# A nanobody interface on holo-[acyl-carrier-protein] synthase

An arginine on a helix of holo-[acyl-carrier-protein] synthase marks the site considered here, pairing with aspartates of the starting nanobody beside a patch of aromatic side chains. All structures and effects on binding come from computational prediction, and none is measured.

Target sequence: MIVGIGTDVCDVRRIRETWARRGERFAERVLGPSELRVFHARRARVEARGLSYLATRFSAKEAFSKAIGLGMHMPMAWRACEILNLPGGQPVLRLHGALAAWFDARGLVGHVSVSDETDYATSFVVVETRDPALRDHGPSRPDPAPPDPA

Starting nanobody: QVQLVESGGGLVQTGGSLRLSCAASGRTDDIDRIGWFRQAPGKEREFVSSIMYLFGSTFYANSVKGRFTISRDNAKNTVYLQMNSLKAEDTAVYYCAATVYDPDDPSPDRVKTYWGQGTQVTVSS

Folding the sequences together gives this model.
């Protein structure tokens, strides 16, 4: 059963401007340890790709915080929510600390998608419960009939 | 390291409006977000609204969406909550809270939360 969804659009130009002013302090504030290693590796190859990585992760963390509810100043923190890649490039969530404990205690599973363009990074997060009694297989109908606008 | 002072609470009739203020002082450069929470007698504290200091993104609980607006005055380090179309169920003590990045915090997320003292909002019919 889906318990929340979140989306976010991040302007990469604002990330670039913030990076120019604050440098490493900004990246360390947003990125967890595994993400920081990837950020630096990508930035060393092409600086713009490093900054796009930072923007996609910022966006995904904001989308995740929306998906799990807006009352989450505790335990939600940017560094506690890492978005990593599996081989082949699929983004996955890795949660840490109190956030992970909170999420696991509720039987939650998260799914994340990220995309970026020249000036924007976008993200989408779905959070669902794996409660066996509440398992919802979603619509299997091939023809959902959206309302026809006049 | 960050002090928060709420103001603007009071008594108001149903359908009326109030504007709450949360003035931040101290090490405000490291604030990640400021939010409003409320607690009615006998109930748990609940999220109302928040604003991200980076880029100004805003968030609202479903119960207040369309009626409340959060905003920030960067020059004054103050966050406002404009509350319109107030209902009896909005009666509560309203608290502002800030999440602040602290690089010296031993926790892995390096975030501390600071709370204001609260301000009473009472909506009468």
């Amino acid at each position: 059963m889906i318990v929340g969804i979140g989306t976010d659009v991040c302007d990469v130009r604002r990330i670039r401007e913030t990076w120019a002013r604050r440098g490493e302090r900004f990246a360390e504030r947003v990125l967890g340890p595994s993400e920081l290693r990837v950020f630096h590796a990508r930035r060393a190859r092409v600086e713009a790709r490093g900054l796009s990585y930072l923007a996609t992760r910022f966006s995904a963390k904001e989308a995740f915080s929306k998906a799990i509810g807006l009352g989450m100043h505790m335990p939600m923190a940017w560094r506690a929510c890492e978005i990593l890649n599996l081989p082949g490039g699929q983004p996955v969530l890795r949660l840490h600390g109190a956030l992970a404990a909170w999420f696991d205690a509720r039987g939650l599973v998260g799914h994340v998608s990220v995309s970026d363009e020249t000036d924007y990074a976008t993200s989408f997060v779905v959070v669902e419960t794996r409660d066996p009694a509440l398992r919802d297989h979603g619509p299997s109908r091939p023809d959902p009939a959206p309302p026809d606008p006049a | 390291q960050v002090q928060l002072v709420e103001s603007g609470g009071g008594l108001v009739q149903t359908g009326g409006s109030l504007r709450l203020s949360c003035a931040a002082s101290g090490r405000t450069d490291d604030i990640d977000r400021i939010g409003w929470f409320r607690q009615a007698p006998g109930k748990e504290r609940e999220f109302v609204s928040s604003i991200m200091y980076l880029f100004g993104s805003t968030f609202y609980a479903n119960s207040v969406k369309g009626r409340f607006t959060i905003s920030r005055d960067n020059a004054k380090n103050t966050v406002y909550l404009q509350m319109n179309s107030l209902k009896a169920e909005d009666t509560a003590v309203y608290y502002c809270a800030a999440t602040v990045y602290d690089p010296d915090d031993p926790s892995p997320d390096r975030v501390k939360t600071y709370w204001g003292q609260g301000t009473q909002v009472t909506v009468s019919s």

Numbering is sequential along each chain and follows no antibody scheme. Every swap is in the binder, and each step is compared with the parent sequence, the best design up to that point.

## The target's basic side chains

Step 1 combines p.Asp32Glu and p.Arg110Gln. Binder Asp32 forms a salt bridge with target Arg29, while Arg110 lies against the like-charged target Arg79. Predicted affinity is far lower, and no reliable pose emerges. The longer glutamate may misplace its charge, though either swap could be responsible.

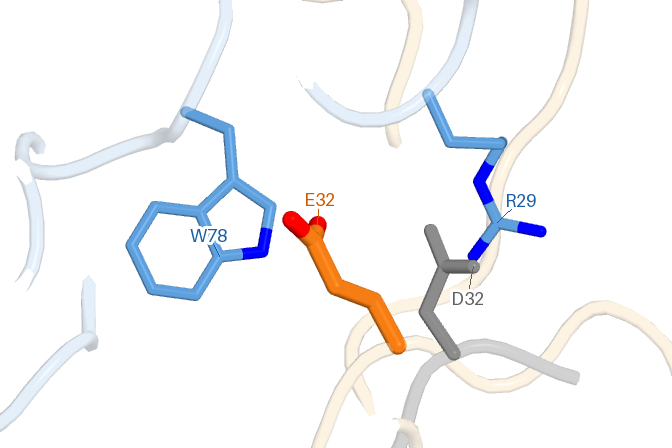
The p.Asp32Glu swap, with the old side chain gray, the new one orange, and target Arg29 and Trp78 blue. Dashes in these pictures mark polar contacts in a single prediction; some don't hold up in repeat predictions, and the text doesn't count them.

In step 2, p.Phe55Val replaces a ring resting on target Arg14, Ile15 and Phe58, and p.Asp109Tyr alters a contact with target Ala77. The variant ranks far lower and cannot be placed with confidence. Valine may fall short of that surface, or tyrosine may crowd the target's alanine.

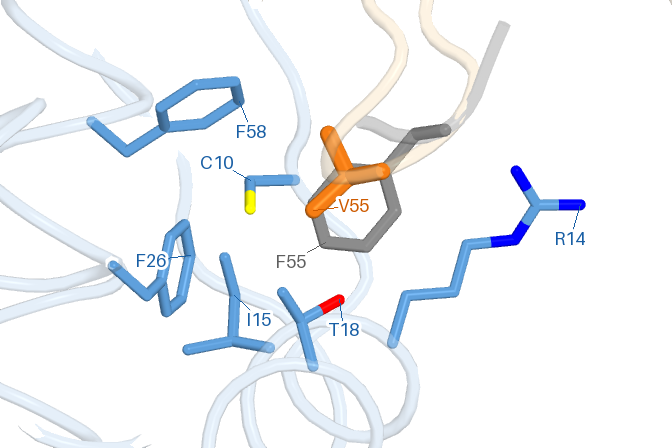
The p.Phe55Val swap near target Arg14, Ile15 and Phe58.

Step 3 puts charges in place of aromatic rings: p.Phe59Asp against target Lys66 and p.Tyr101Arg against target Arg29. The pair is predicted to be severely damaging, leaving the pose uncertain. Lost packing and repulsion between arginines are plausible causes.

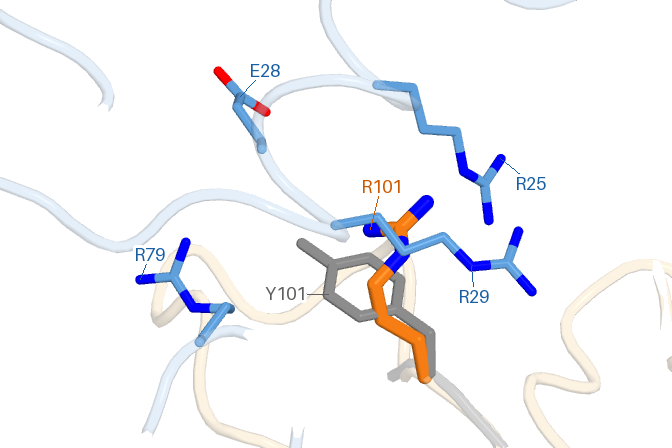
The p.Tyr101Arg swap, laid onto the earlier pose, near target Arg25, Glu28, Arg29 and Arg79.

Step 4 introduces p.Asp32Gly, p.Pro108Lys and p.Arg110Lys. Binder Asp32 pairs with target Arg29, while Pro108 makes a backbone hydrogen bond to target Arg79, which binder Arg110 also touches. The design is predicted to bind much more weakly, with no dependable pose, so the starting design remains the parent sequence. Removing an acid and adding a positive charge probably suits this basic surface poorly.

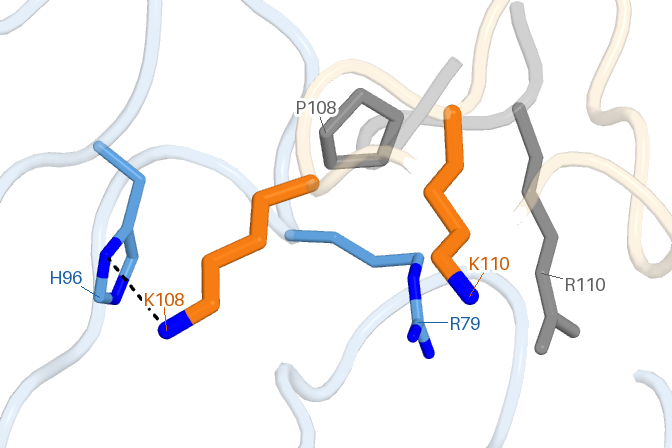
The p.Pro108Lys and p.Arg110Lys swaps beside target Arg79 and His96.

## Around target Trp78 and Arg79

Step 5 changes CDR2 through p.Met52Leu and p.Phe59Ile, whose original residues touch target Trp78 and Lys66, respectively. The modelled interface improves, and both swaps are carried forward. Binder Leu52 keeps target Trp78 and also reaches target Phe58, while Ile59 preserves the lysine contact. The branched side chains may fit more snugly, but their contributions cannot be separated.

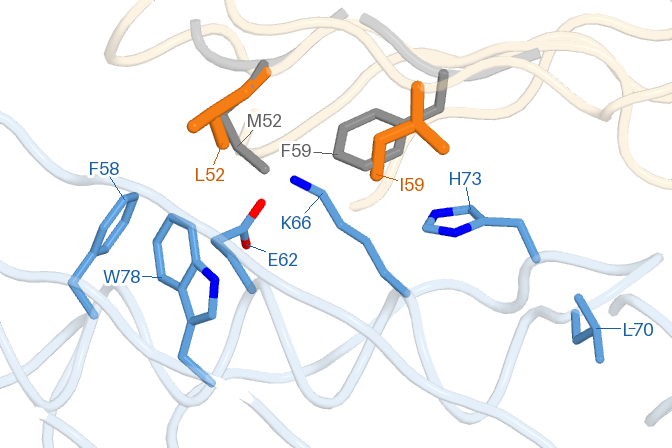
The p.Phe59Ile and p.Met52Leu swaps among target Phe58, Lys66 and Trp78.

Step 6 brings p.Gly56Asp, p.Tyr101Trp and p.Pro108Gln. Binder Gly56 has no lasting target contact, Tyr101 leans on target Arg29, and Pro108 has its backbone bond to target Arg79. Predicted affinity is higher, and all three enter the parent sequence.

Binder Trp101 now spans target Arg29 and Arg79. Gln108 keeps the backbone bond, adds a hydrogen bond to the main chain of target Arg79, and nestles against that residue and target Pro33 and His96. Binder Asp56 finds no steady partner, and Ile31 loses its backbone bond to target Arg29. The broader ring and added amide may together outweigh that loss.

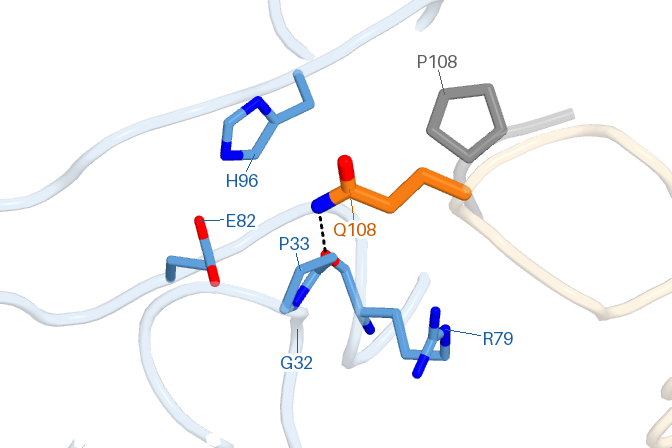
The p.Pro108Gln swap beside target Pro33, Arg79 and His96.

Step 7 joins p.Arg33Ile to the reversions p.Ile59Phe and p.Gln108Pro. In the parent sequence, Arg33 forms a salt bridge with target Glu62 and touches target Met72, Ile59 meets target Lys66, and Gln108 bonds to target Arg79. The result ranks much lower and lacks a credible pose. Undoing parts of earlier gains may contribute, although the starting design accommodates both restored residues, so the new isoleucine is also suspect.

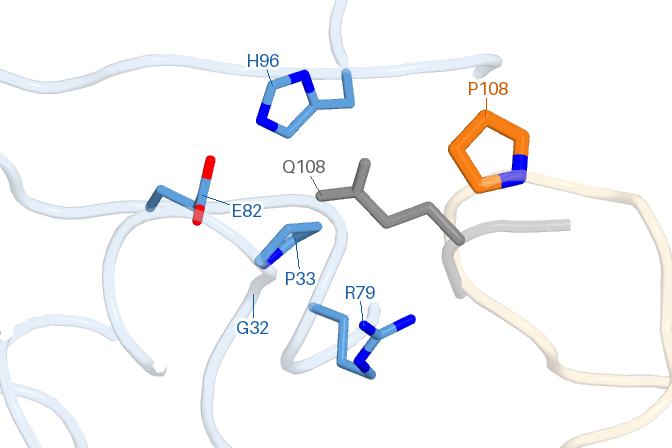
The p.Gln108Pro swap near target Pro33, Arg79 and His96.

Step 8 comprises p.Arg33Ala, p.Leu52Met and p.Leu54Tyr. Binder Arg33 engages target Glu62 and Met72, Leu52 lies on target Phe58 and Trp78, and Leu54 on target Phe26 and Phe58. This variant is predicted to bind more tightly and becomes the parent sequence.

Binder Tyr54 retains both phenylalanines, reaches target Trp78 and hydrogen-bonds to target Arg29. Met52 settles against target Glu62, Met72 and Trp78, while Ala33 only grazes target Met72 and His73. Elsewhere in the binder, Ser50 gains a hydrogen bond to target His73, Phe47 moves from target Gly71 to Gly69 and Leu70, and Asp32 leaves target Trp78. Tyrosine seems suited to an aromatic patch with a polar rim, and alanine may make room for the target's loop, but no swap is isolated.

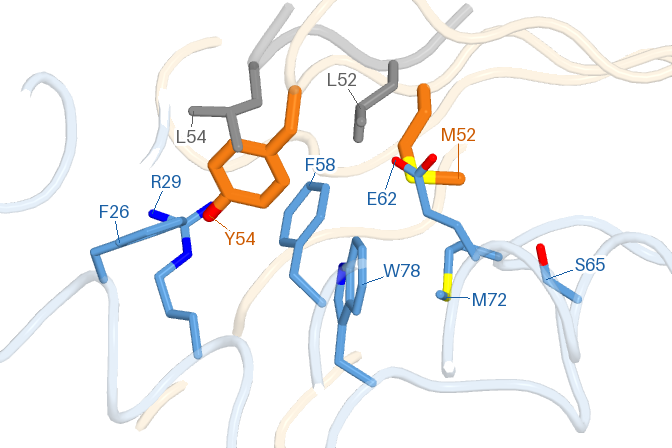
The p.Leu54Tyr and p.Leu52Met swaps among target Phe26, Arg29, Phe58, Met72 and Trp78.

## CDR2 and the aromatic patch

Step 9 removes hydroxyl groups through p.Ser50Leu and p.Tyr54Phe, at residues hydrogen-bonded to target His73 and Arg29, respectively. The modelled interface deteriorates sharply, and the pose shifts. Binder Leu50 touches target Met74 and Phe54 keeps its aromatic neighbours, but both hydrogen bonds vanish, as does the backbone bond from binder Gly35 to target His73. Nonpolar packing appears a poor substitute for these polar links.

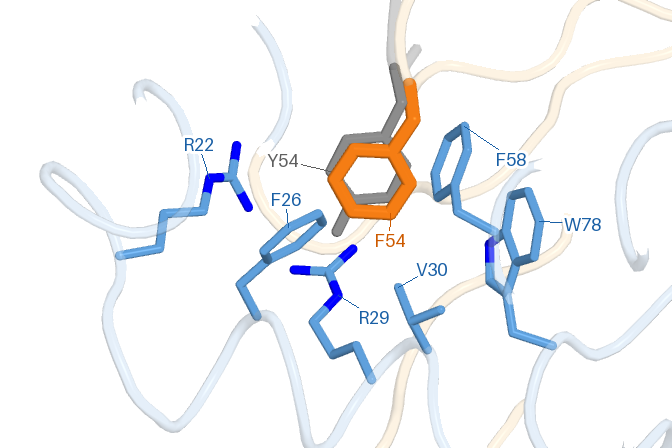
The p.Tyr54Phe swap among target Phe26, Arg29, Phe58 and Trp78.

In step 10, p.Met52Trp enlarges the residue against target Glu62, Met72 and Trp78, and p.Gln108Asn shortens the one against target Pro33, Arg79 and His96. Predicted affinity is much lower, and the binder's position is unresolved. A rigid indole may not fit where methionine and leucine do, and the shorter amide may miss its partner.

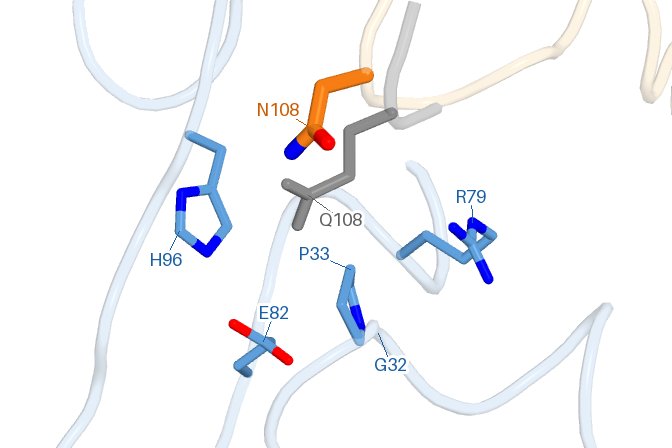
The p.Gln108Asn swap near target Pro33, Arg79 and His96.

Step 11 applies p.Ile34Leu, p.Phe55Leu and p.Ser57Pro. Binder Ile34 brushes target His73, Phe55 covers target Arg14, Ile15 and Phe58, and Ser57 skims target Glu62 and Lys66. The set is predicted to be highly damaging and yields no trustworthy pose. Leucine may replace the ring inadequately, or proline may distort CDR2.

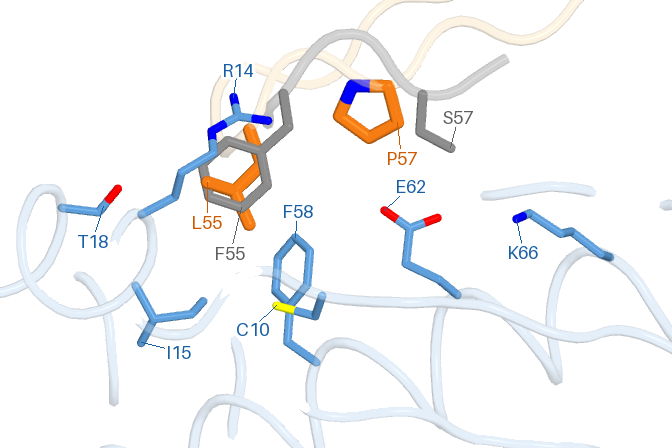
The p.Phe55Leu and p.Ser57Pro swaps near target Arg14, Ile15, Phe58, Glu62 and Lys66.

Step 12 makes p.Ser50Met, p.Tyr54His and p.Phe55Tyr, altering the partners of target His73, the aromatic patch and the surface around target Ile15, respectively. The variant ranks far lower and adopts a different pose. Binder Met50 meets target Pro87, His54 contacts target Arg37 and Val38, and Tyr55 lies on target Ser34, Val38 and Leu84 while hydrogen-bonding to target Asn85. More polar rings and a bulkier position 50 may disfavor the original site.

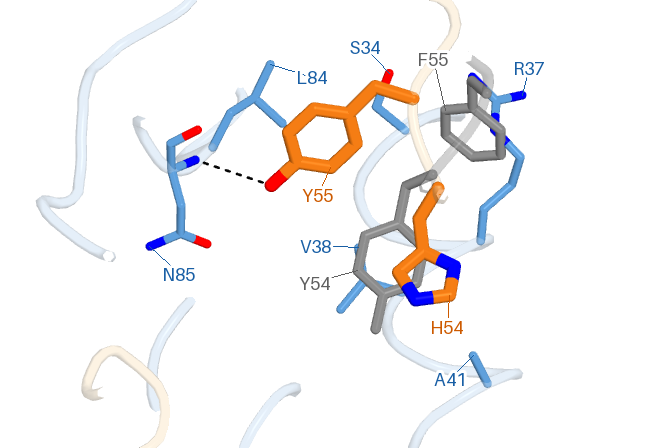
The p.Phe55Tyr and p.Tyr54His swaps, with the old binder laid onto the new pose, near target Arg37, Val38, Leu84 and Asn85.

## CDR1 and the flank from target Lys66 to His73

Step 13 combines p.Asp29Met, p.Ser57Val and p.Ile59Arg. Binder Asp29 lightly touches target Arg29, Ser57 skims target Glu62 and Lys66, and Ile59 rests on target Ser65 and Lys66. The design is predicted to bind far more weakly and has no well-defined pose. Placing arginine beside the target's lysine is one likely liability.

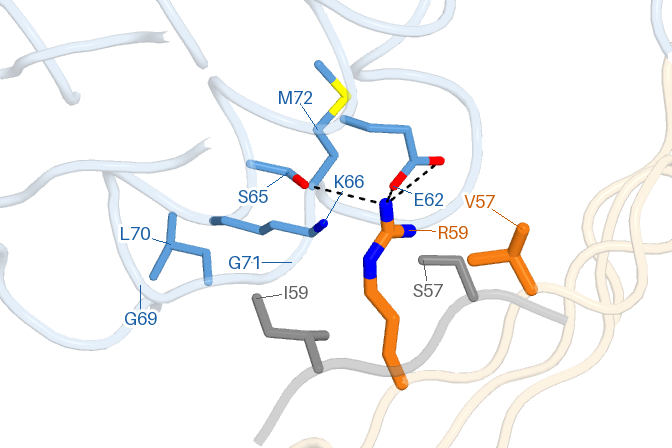
The p.Ile59Arg and p.Ser57Val swaps near target Glu62, Ser65 and Lys66.

Step 14 introduces p.Ile34Lys, p.Ile59Leu and p.Arg110Tyr. The old residues respectively graze target His73, lie on target Ser65 and Lys66, and abut target Arg79. Predicted affinity is far lower. Without a reliable pose, the contacts cannot explain why.

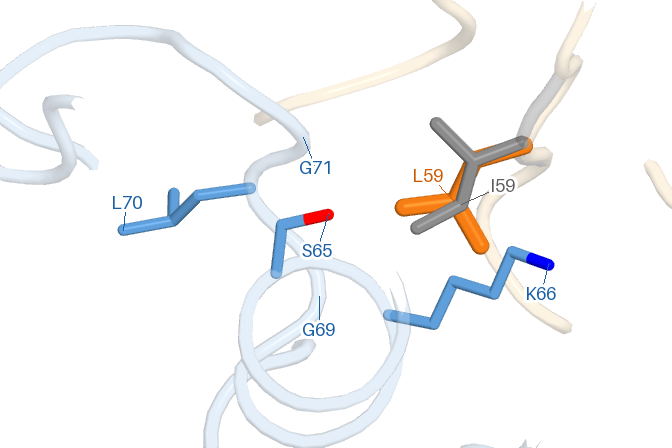
The p.Ile59Leu swap, laid onto the earlier pose, beside target Ser65, Lys66 and Gly69.

Step 15 uses p.Ile34Met and p.Ser57Asn at the faint contacts just described, with p.Ile59Phe against target Ser65 and Lys66. The modelled interface deteriorates greatly. Binder Met34 still only brushes target His73, Asn57 hydrogen-bonds to target Glu62, and Phe59 touches target Lys66 and Gly71. However, binder Gly35 loses its bond to target His73, and Met52 parts from target Glu62. The new contacts may cost more valuable ones.

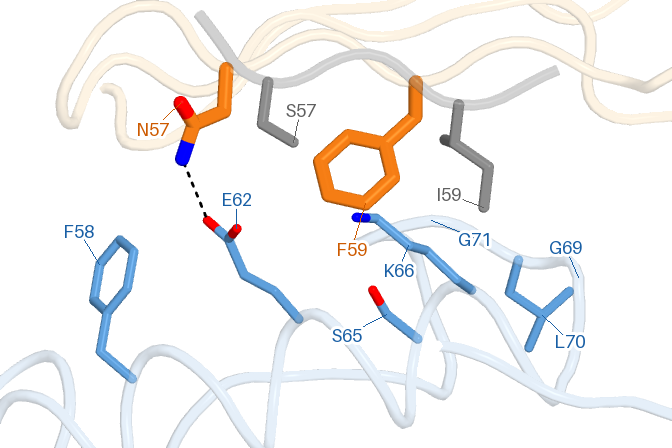
The p.Ile59Phe and p.Ser57Asn swaps near target Glu62, Lys66 and Gly71.

Step 16 alters charge through p.Ile31Glu, p.Asp32Lys and p.Phe55Asp. Binder Ile31 grazes target Arg29, Asp32 pairs with it, and Phe55 covers target Arg14, Ile15 and Phe58. The variant ranks much lower, with no convincing placement. Reversing a salt-bridge charge and setting an acid against nonpolar side chains could each be costly.

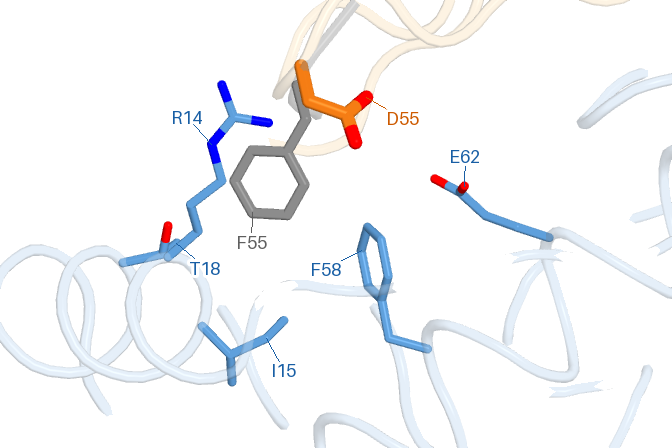
The p.Phe55Asp swap, laid onto the earlier pose, near target Arg14, Ile15 and Phe58.

Step 17 adds bulk with p.Ala33Met and p.Gly35Leu. Binder Ala33 skirts target Met72 and His73, and Gly35 has a backbone bond to that histidine. The pair is predicted to be strongly damaging, and the pose moves. Binder Met33 just reaches target Trp78, and Leu35 meets target Pro75. Some new packing appears elsewhere, but binder positions 35 and 50 lose their bonds to target His73, suggesting that the larger side chains push the binder off this loop.

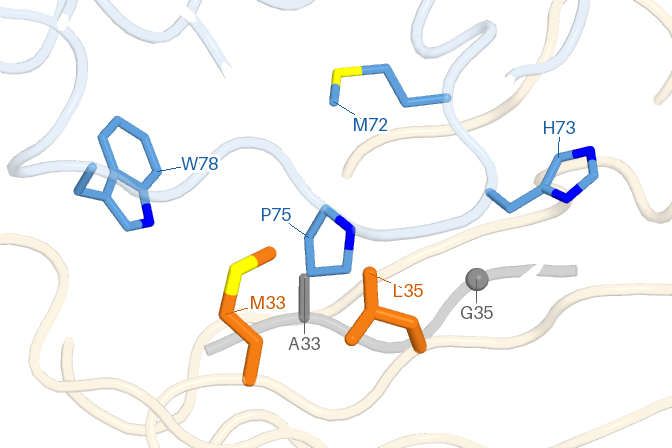
The p.Gly35Leu and p.Ala33Met swaps near target Met72, His73, Pro75 and Trp78.

## The interface as a whole

The best design is that of step 8, which ranks far higher than the start and has a confidently predicted interface. It carries p.Arg33Ala, p.Leu54Tyr, p.Gly56Asp, p.Phe59Ile, p.Tyr101Trp and p.Pro108Gln, with position 52 restored to methionine.

Final nanobody: QVQLVESGGGLVQTGGSLRLSCAASGRTDDIDAIGWFRQAPGKEREFVSSIMYYFDSTIYANSVKGRFTISRDNAKNTVYLQMNSLKAEDTAVYYCAATVWDPDDPSQDRVKTYWGQGTQVTVSS

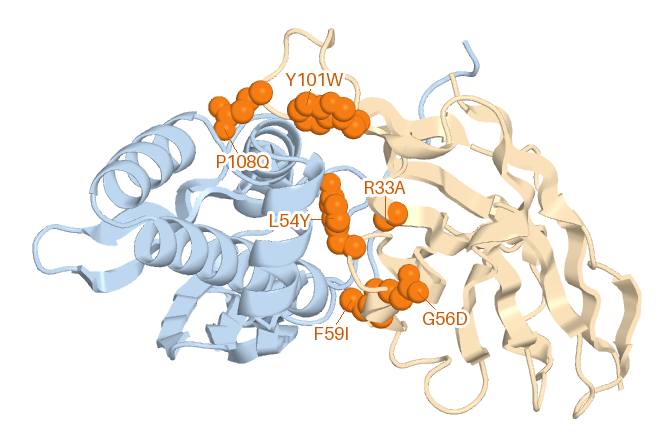
The final complex, with the target pale blue, the binder pale orange, and side chains that differ from the start as orange spheres.

Because every step changes several residues, preferences at single positions remain inferences. The predictions favor aspartates at binder positions 30 and 32 facing target Arg29, tryptophan at 101 spanning target Arg29 and Arg79, and glutamine at 108 bonding to the latter's backbone. In CDR2 they favor methionine or leucine at 52, tyrosine at 54 for aromatic packing plus a hydrogen bond, phenylalanine at 55, and isoleucine at 59. Small binder residues, namely Ala33, Gly35 and Ser50, appear to leave room for target His73, which also meets binder Phe37 and Thr99.

The predictions disfavor combinations that add positive charge opposite the target's arginines and lysine, replace the binder's Phe55, or crowd target His73 and sacrifice its hydrogen bonds.